# Reading a minibinder interface, mutant by mutant

The target is the PH domain of a putative serine/threonine-protein kinase B from Trypanosoma brucei brucei.

Target sequence: DVTHRGHVNKLGGGNGKSWKPRFLQIVRGQLILTDDEEGNNPKGLNLEQVQGACPVPYSTAKRDFVFALNTVGGEGMWFQAVSHGDMEMWVHAIQRGIG

Starting minibinder: MSEEELEEYRELAIEEAKEAIKEGKIRELKGGIIELAVPVEDDGEEIYFLIHADKENPDDISVWRRKESEPFFRQLPGEDFLKKIREILEKALQ

The predicted pose of the binder on its target:
């Protein structure tokens, strides 16, 4: 049921310029973002609403292991995984769930 | 995208990766990952290739392509193509 889960940093905040630690999971076709592993302040996104996901180059993100996703409505979200392999797993898991 | 179009992008990626390497654009990321970001102008639009390779795992290699008008990178597949890119990177790192 859980395709992938783990700690990430998410680009966000009120000004959209700060990275915040979060917990991310893919469960039953939903991407669920919470403040922590305990599940506080959940926000969900149906993967059917996602156009795609891909790495973000270090030159753009100024951080290692960043990936992005975009929704059909044009909203973009950036996440930093804990390793390159973890970032690749996120991208592949999201791509698999879209279809 | 047709197979002919894919092959055109593969050939472009190979040629421009060699040029980016000559320009010193190889970057080593944490964990021994090599990154090469390759901006290329093609037919009036900028195209970006993003190449990742694990120095220690020869099977861990990817090439991504994005037109500047597109919202995200998409993988540029091909087993022989990826092997060629890896060979180019390995020569550059010797």
């Amino acid at each position: 049921d859980v395709t992938h889960r783990g700690h990430v940093n998410k680009l966000g905040g009120g000004n959209g310029k700060s990275w915040k630690p979060r917990f991310l999971q893919i469960v039953r076709g939903q991407l669920i973002l919470t403040d922590d592993e305990e599940g506080n302040n959940p926000k969900g996104l149906n993967l059917e609403q996602v156009q795609g996901a891909c790495p973000v180059p270090y030159s753009t993100a100024k951080r290692d292991f960043v990936f992005a996703l975009n929704t059909v409505g044009g909203e973009g979200m950036w996440f930093q995984a804990v390793s390159h392999g973890d970032m690749e797993m996120w991208v592949h898991a999201i791509q698999r769930g879209i279809g | 995208m047709s197979e002919e179009e894919l092959e055109e992008y593969r050939e472009l990626a190979i040629e421009e990766a060699k040029e980016a390497i000559k320009e010193g654009k190889i970057r080593e990321l944490k964990g021994g990952i090599i990154e090469l970001a390759v901006p290329v102008e093609d037919d009036g639009e900028e195209i970006y290739f993003l190449i990742h390779a694990d120095k220690e795992n020869p099977d861990d290699i990817s090439v991504w392509r994005r037109k500047e008008s597109e919202p995200f990178f998409r993988q540029l597949p091909g087993e022989d193509f990826l092997k060629k890119i890896r060979e180019i990177l390995e020569k550059a790192l010797q």

Every structure and every effect on binding described here is inferred by computation, and none has been measured.

## The binder's strands and the target surface they cover

With Lys30→Ser and His52→Thr introduced into the starting binder, its predicted affinity for the target falls sharply. Lys30, on the binder's first strand, lies against the target's loop residues Asp64 and Phe65, while His52, on the third strand, rests on the target's Pro55 and His84. Both replacements are shorter and may not reach those partners. The mutant cannot be placed reliably on the target, and this pair alone cannot tell us which mutation is responsible. The starting sequence remains the working design, the best so far and the basis for the next mutant.

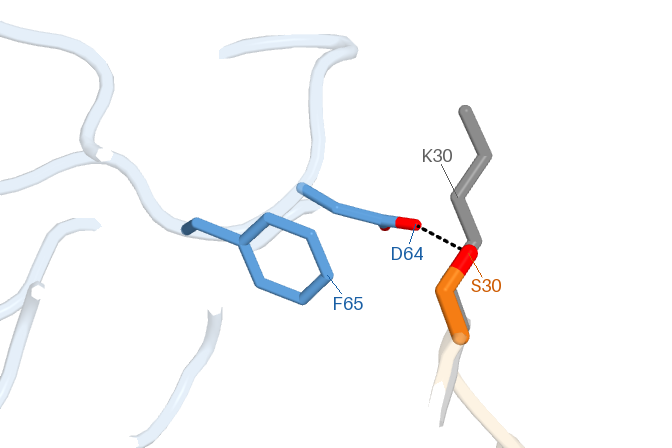
Lys30→Ser beside the target's Asp64 and Phe65, with the old side chain in gray, the new one in orange and target residues in blue. These views use one predicted model apiece and draw its polar contacts as dashes; a bond that most other predictions lack is treated as absent in the text.

Once Arg27→Lys is made, the modelled interaction is severely undermined. Arg27, also on the first strand, leans against the target's Tyr58. Lysine keeps the positive charge but lacks arginine's flat guanidinium group, which sits well against aromatic rings. That suggests shape matters here, although the mutant yields no dependable complex in which to check.

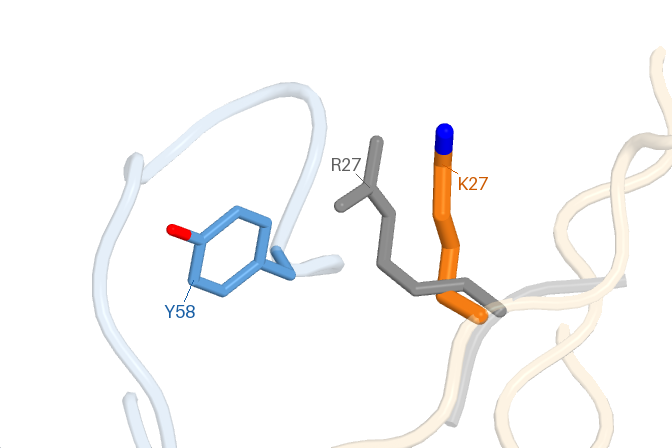
Arg27→Lys next to the target's Tyr58.

The binder with Lys30→Pro is expected to bind far less avidly than the working design, and it finds no clear position on the target. Proline has no long chain to lay across the target's Asp64 and Phe65. It also lacks a backbone NH and fits poorly in most strands, so the damage may extend to the binder's own sheet.

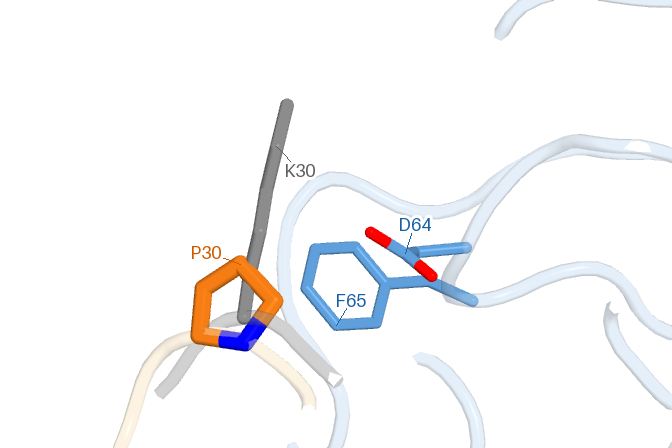
Lys30→Pro with the target's Asp64 and Phe65.

What happens to predicted binding with His52→Ser is that it drops steeply. The histidine ring offers a broad surface to the target's Pro55 and His84, and a small serine would probably leave a gap there. How the mutant would dock is left uncertain.

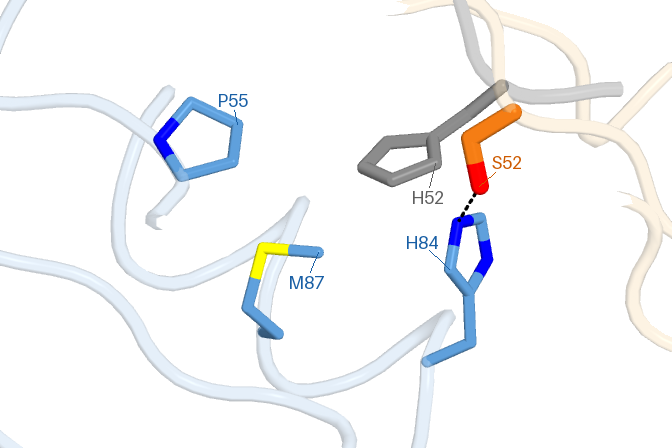
His52→Ser near the target's Pro55, His84 and Met87.

Adding Asp60→Lys and Gln75→His makes computed binding about the same. Asp60, on the binder's fourth strand, sits close to another negative charge, the target's Glu88. Lysine removes that mismatch but makes no lasting contact of its own. In a binder loop, Gln75 only grazes the target's His92, and its replacement has no regular partner either. Both mutations may matter little, or their effects may cancel. Neither is carried forward.

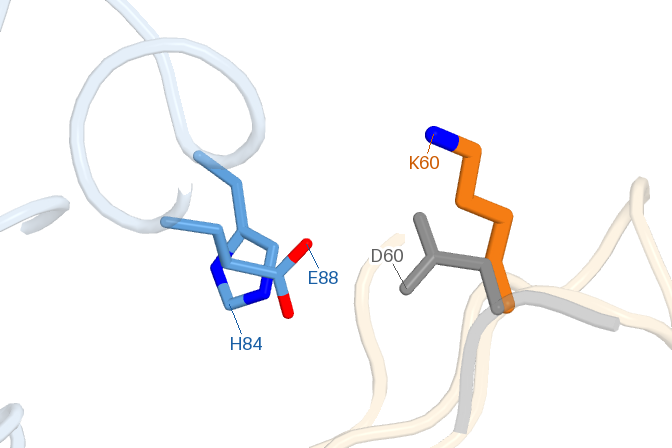
Asp60→Lys with the target's His84 and Glu88.

With His52→Thr introduced alone, predicted affinity falls a long way, and no trustworthy bound arrangement emerges. This mutation is therefore damaging even without the change at position 30 that accompanied it earlier. Threonine generally suits strands, so the likelier problem is that it is too short to replace the ring against the target's Pro55 and His84.

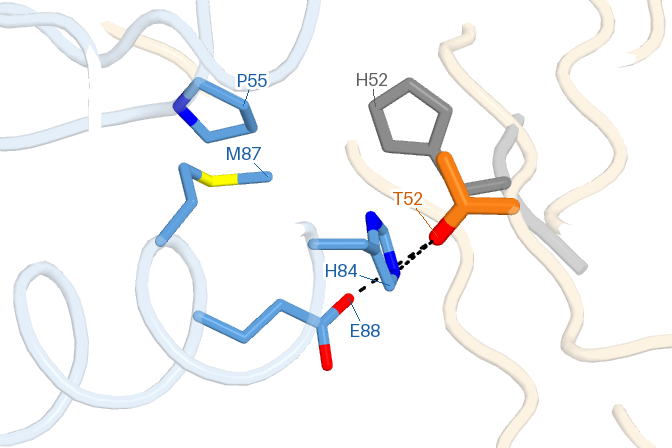
His52→Thr among the target's Pro55, His84, Met87 and Glu88.

Once Leu50→Gly is made, the computed interaction is greatly weakened. Leu50, on the binder's third strand, nestles against the target's Pro55 and Pro57, whose nonpolar rings are natural partners for leucine. Glycine removes the side chain and may loosen the strand as well. Either effect could explain why the model no longer settles on a binding mode.

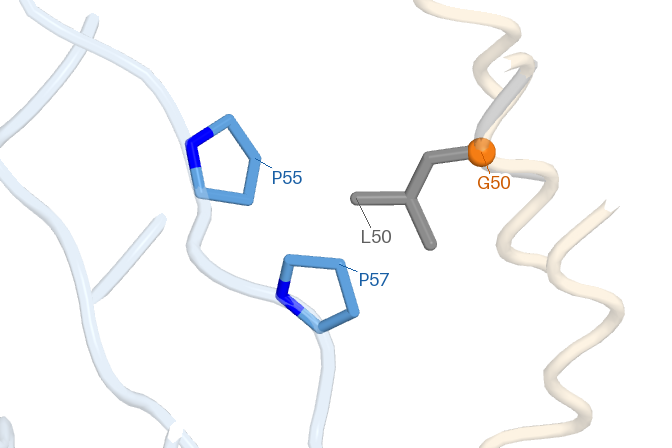
Leu50→Gly, overlaid on the working design's pose, with the target's Pro55 and Pro57.

The binder with Glu35→Phe is predicted to hold the target much less tightly than the working design does. From the second strand, Glu35 lies along the target's Pro57 and Tyr58 and forms a hydrogen bond to the Tyr58 backbone. A phenylalanine side chain cannot make that bond, and its ring may crowd the site. The mutant's placement is too uncertain to separate these explanations.

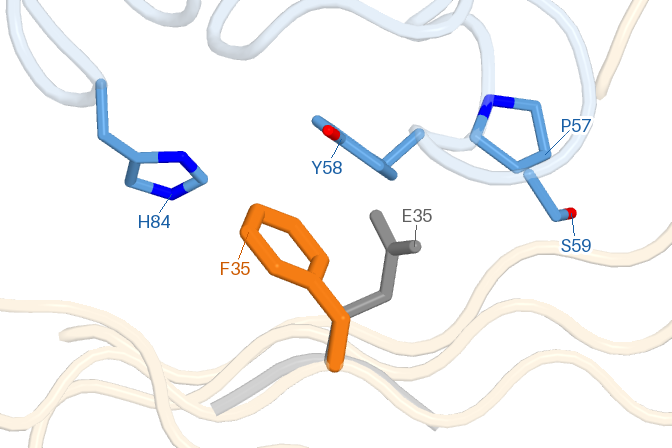
Glu35→Phe, superimposed on the working design's pose, with the target's Pro57, Tyr58, Ser59 and His84.

With Lys30→Arg and His52→Ser together, predicted binding goes far down, leaving no well-defined complex. Arginine preserves the positive charge facing the target's Asp64, but serine again removes the ring that meets the target's Pro55 and His84. Since His52→Ser is so costly alone, it could account for the whole loss. Whatever Arg30 does, it does not compensate.

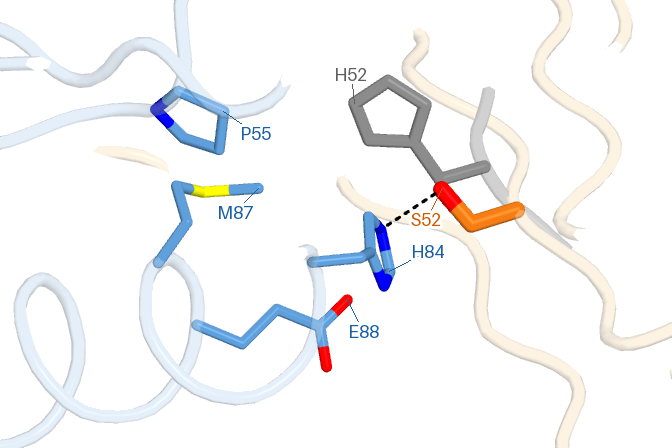
His52→Ser with the target's Pro55, His84, Met87 and Glu88.

Adding His52→Arg to the binder is expected to make binding much tighter. In place of histidine's contacts with the target's Pro55 and His84, arginine forms a hydrogen bond to the backbone of the target's Val56. Its long side chain ends in hydrogen-bond donors, so it plausibly reaches a backbone carbonyl that histidine, serine and threonine cannot. The gain comes even though the binder's Phe72 loses touch with the target's Cys54. This mutant becomes the working design.

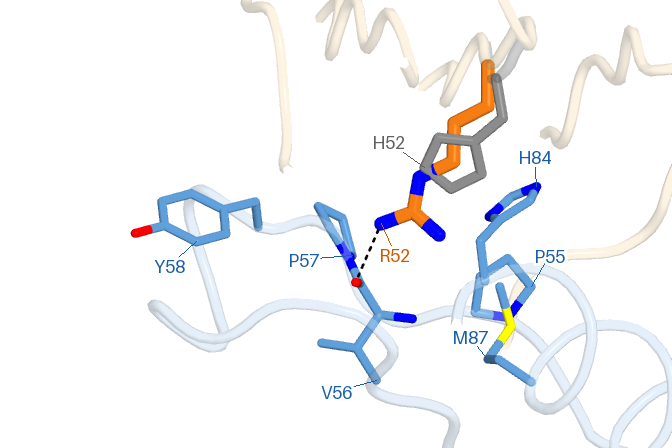
His52→Arg surrounded by the target's Pro55, Val56, Pro57, Tyr58, His84 and Met87.

## The loop at positions 71 to 73 and the strands before it

With Pro71→Lys introduced, modelled affinity falls. In the working design, this binder loop proline sits against Asn70 on a target strand, whereas lysine only brushes it. Trading a compact, rigid ring for a flexible chain probably costs both that close fit and some of the loop's shape. Proline stays.

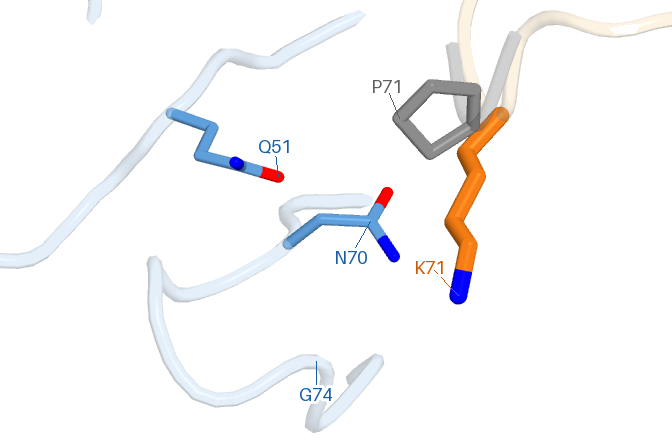
Pro71→Lys near the target's Gln51, Asn70 and Gly74.

Once Lys30→Glu and Arg66→His are made, the predicted interaction is badly undermined, and the binder has no convincing place on the target. Glutamate would put a negative charge beside the target's Asp64, making repulsion a reasonable suspect. Arg66, on the binder's fourth strand, has no persistent contact with the target, but it could matter to the binder's fold, so the loss cannot be assigned to either mutation alone.

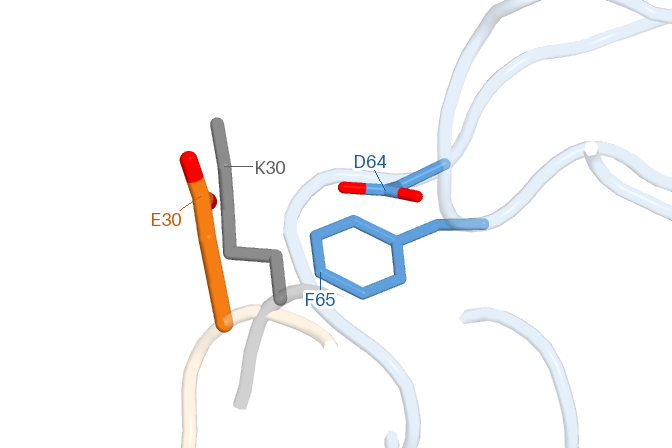
Lys30→Glu beside the target's Asp64 and Phe65.

The binder with Phe73→Tyr is predicted to bind more avidly than the working design. Both versions of this loop residue lay an aromatic ring against the target's Cys54 and Pro57. Tyrosine adds a hydroxyl, but no new hydrogen bond to the target appears, so the contacts do not explain the improvement. Tyr73 joins Arg52 in the working design.

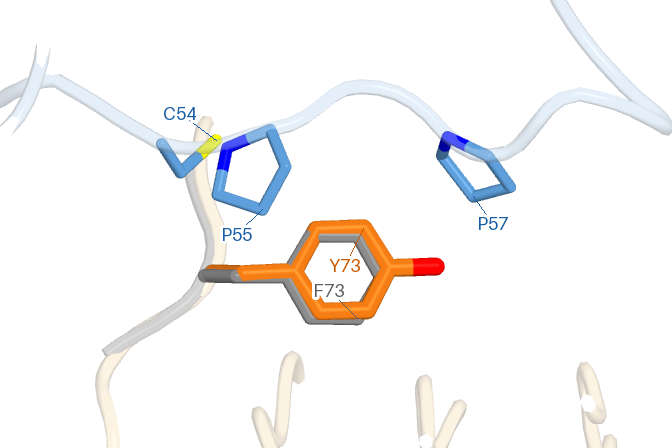
Phe73→Tyr with the target's Cys54, Pro55 and Pro57.

What happens to computed binding with Asp60→Asn and Phe72→Leu is that it goes up. Asparagine is about the size of aspartate but neutral, and it turns the like-charge encounter with the target's Glu88 into a hydrogen bond, something lysine at this position does not provide.

In the loop, Phe72 touches the target's Gln51, Gly52 and Asn70. Leucine gives up Gln51, keeps Gly52 and Asn70, and adds the target's Cys54, Ala68 and Leu69, which suggests that its smaller, branched side chain settles more closely against these strands. Either mutation or both could supply the gain, and both enter the working design.

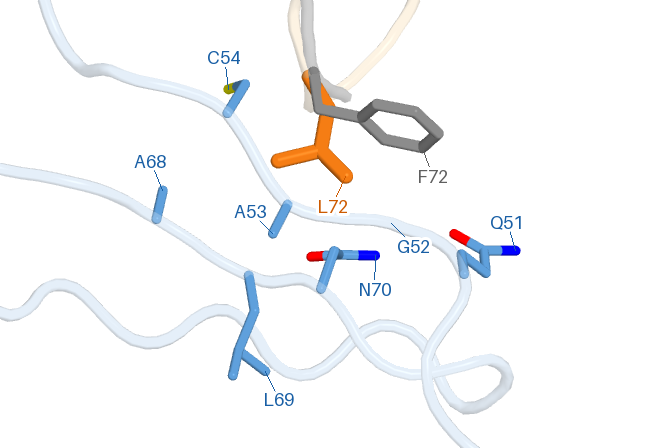
Phe72→Leu against the target's Gln51, Gly52, Ala53, Cys54, Ala68, Leu69 and Asn70.

Adding Lys30→Arg and Leu72→Phe is expected to make binding weaker. Arg30 still lies against the target's Asp64 and Phe65 and gains a salt bridge to Asp64. The restored phenylalanine, however, meets only the target's Gln51 and Gly52. The simplest reading is that losing leucine's fit outweighs the new salt bridge, although neither mutation is tested alone. The working design keeps Lys30 and Leu72.

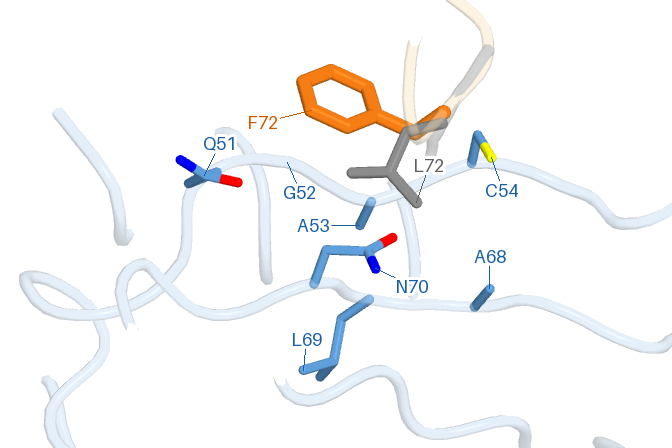
Leu72→Phe with the target's Gln51, Gly52, Ala53, Cys54, Ala68, Leu69 and Asn70.

## Around the target's Val56, Tyr58 and Asn70

With Arg52→Ser introduced, predicted affinity falls heavily. The hydrogen bond to the target's Val56 backbone disappears, and serine makes only glancing contact with the target's His84. The binder's Glu35 also stops resting against the target's Tyr58, which hints that Arg52 helps organize the neighbouring interface as well as making its own bond.

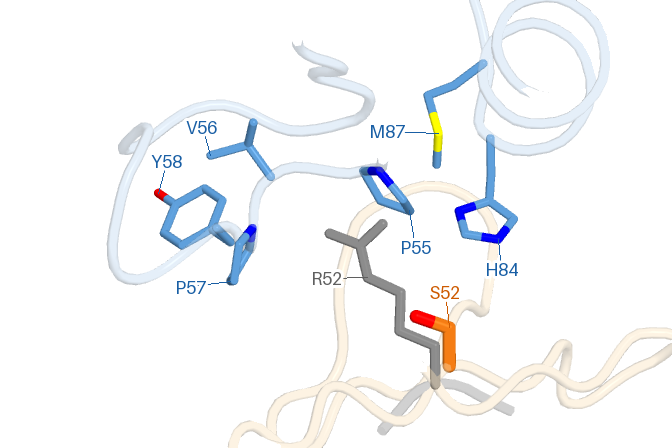
Arg52→Ser among the target's Pro55, Val56, Pro57, Tyr58, His84 and Met87.

Once Leu72→Asn is made, the modelled interaction is much weaker. Asparagine still touches the target's Gly52 and Cys54 and even forms a hydrogen bond to its Asn70, but contact with the target's Ala68 and Leu69 is gone. Leucine and asparagine are similar in shape, so this patch appears to reward a nonpolar side chain more than an extra polar bond.

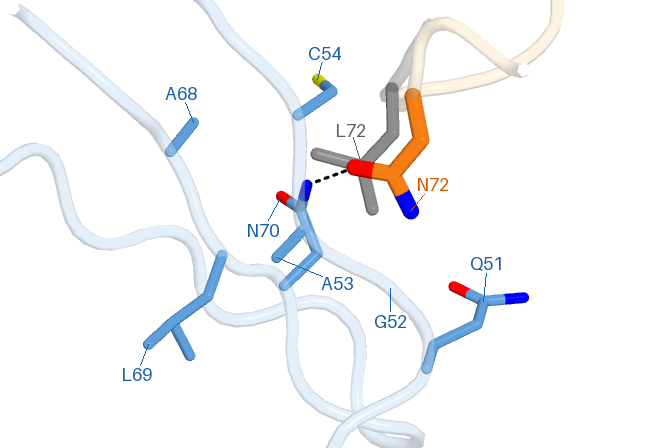
Leu72→Asn beside the target's Gln51, Gly52, Ala53, Cys54, Ala68, Leu69 and Asn70.

The binder with Glu35→Phe, now made in the current working design, is expected to bind far less avidly. As before, no reliable complex emerges. The gains elsewhere do not make up for replacing this glutamate, probably because its fit along the target's Pro57 and Tyr58 and its bond to the Tyr58 backbone remain central.

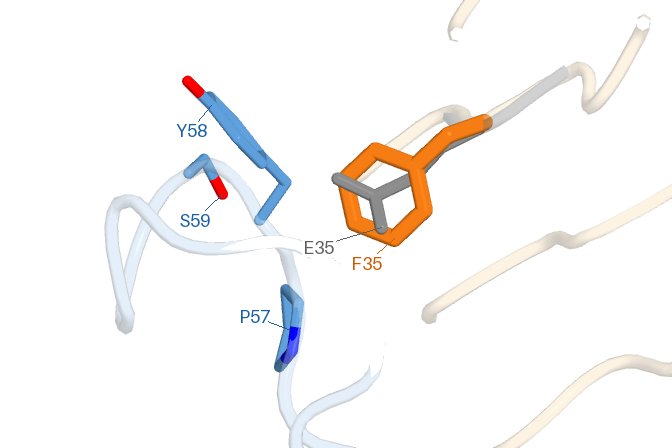
Glu35→Phe, overlaid on the working design's pose, with the target's Pro57, Tyr58 and Ser59.

With Pro71→Leu, predicted binding goes down sharply, and the binder's position on the target becomes uncertain. Leucine is nonpolar like the proline that sits against the target's Asn70, but it is bulkier and does not restrain the backbone. Since both lysine and leucine fare worse here, proline's role may be to hold the loop in a shape that presents the binder's Leu72 and Tyr73 to the target.

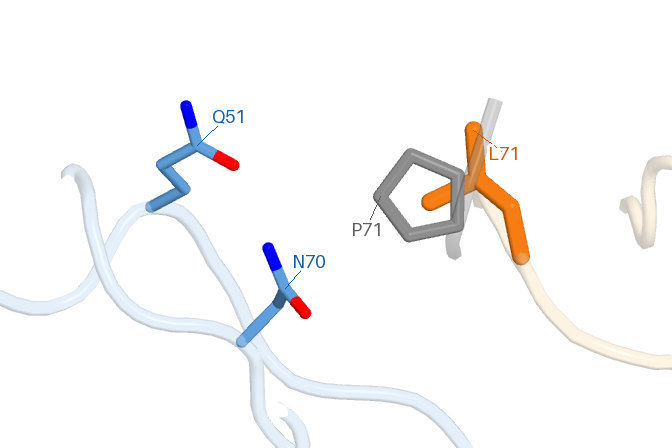
Pro71→Leu, superimposed on the working design's pose, with the target's Gln51 and Asn70.

## The whole interface

The best design of the series carries His52→Arg, Asp60→Asn, Phe72→Leu and Phe73→Tyr. It is predicted to bind far better than the starting binder, and its interface is modelled with confidence.

Final sequence: MSEEELEEYRELAIEEAKEAIKEGKIRELKGGIIELAVPVEDDGEEIYFLIRADKENPDNISVWRRKESEPLYRQLPGEDFLKKIREILEKALQ

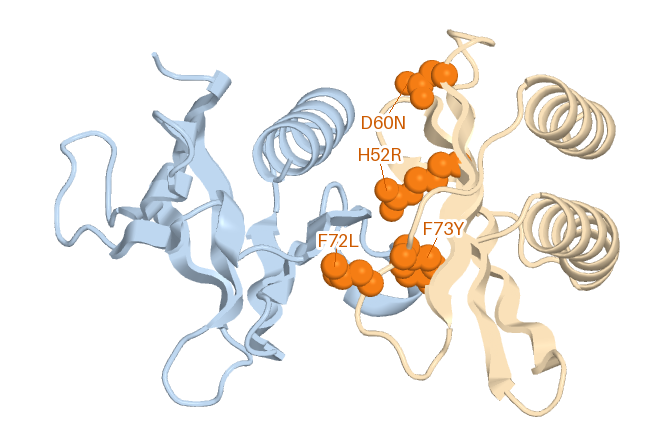
The final complex, with the target in pale blue, the binder in pale orange and the side chains that differ from the start as orange spheres.

The predictions favor a binder that covers the target's stretch from Cys54 to Tyr58 and forms hydrogen bonds to its backbone. On the binder, that means arginine at 52 to reach the target's Val56, the largest gain in the series, and glutamate at 35 for the backbone of the target's Tyr58. Around those bonds, the target's prolines suit a nonpolar leucine at binder position 50, its Tyr58 suits arginine over lysine at 27, and its Cys54 and Pro57 suit tyrosine over phenylalanine at 73. The binder's Leu29, Ile33 and Trp64 also touch the target, but no mutant tests them.

Against the target's strands, the favored binder loop has a rigid proline at 71 and a compact, nonpolar leucine at 72. Near the target's acidic Asp64 and Glu88, the best design has a long, positive lysine at 30 and a neutral hydrogen-bonding asparagine at 60, though the asparagine's benefit is never isolated.

The predictions argue against short side chains at binder position 52, glycine at 50, phenylalanine at 35, proline at 30, polar asparagine at 72, and lysine or leucine at 71. On the weaker evidence of paired mutations, they also disfavor a negative charge at 30 and an aromatic ring at 72.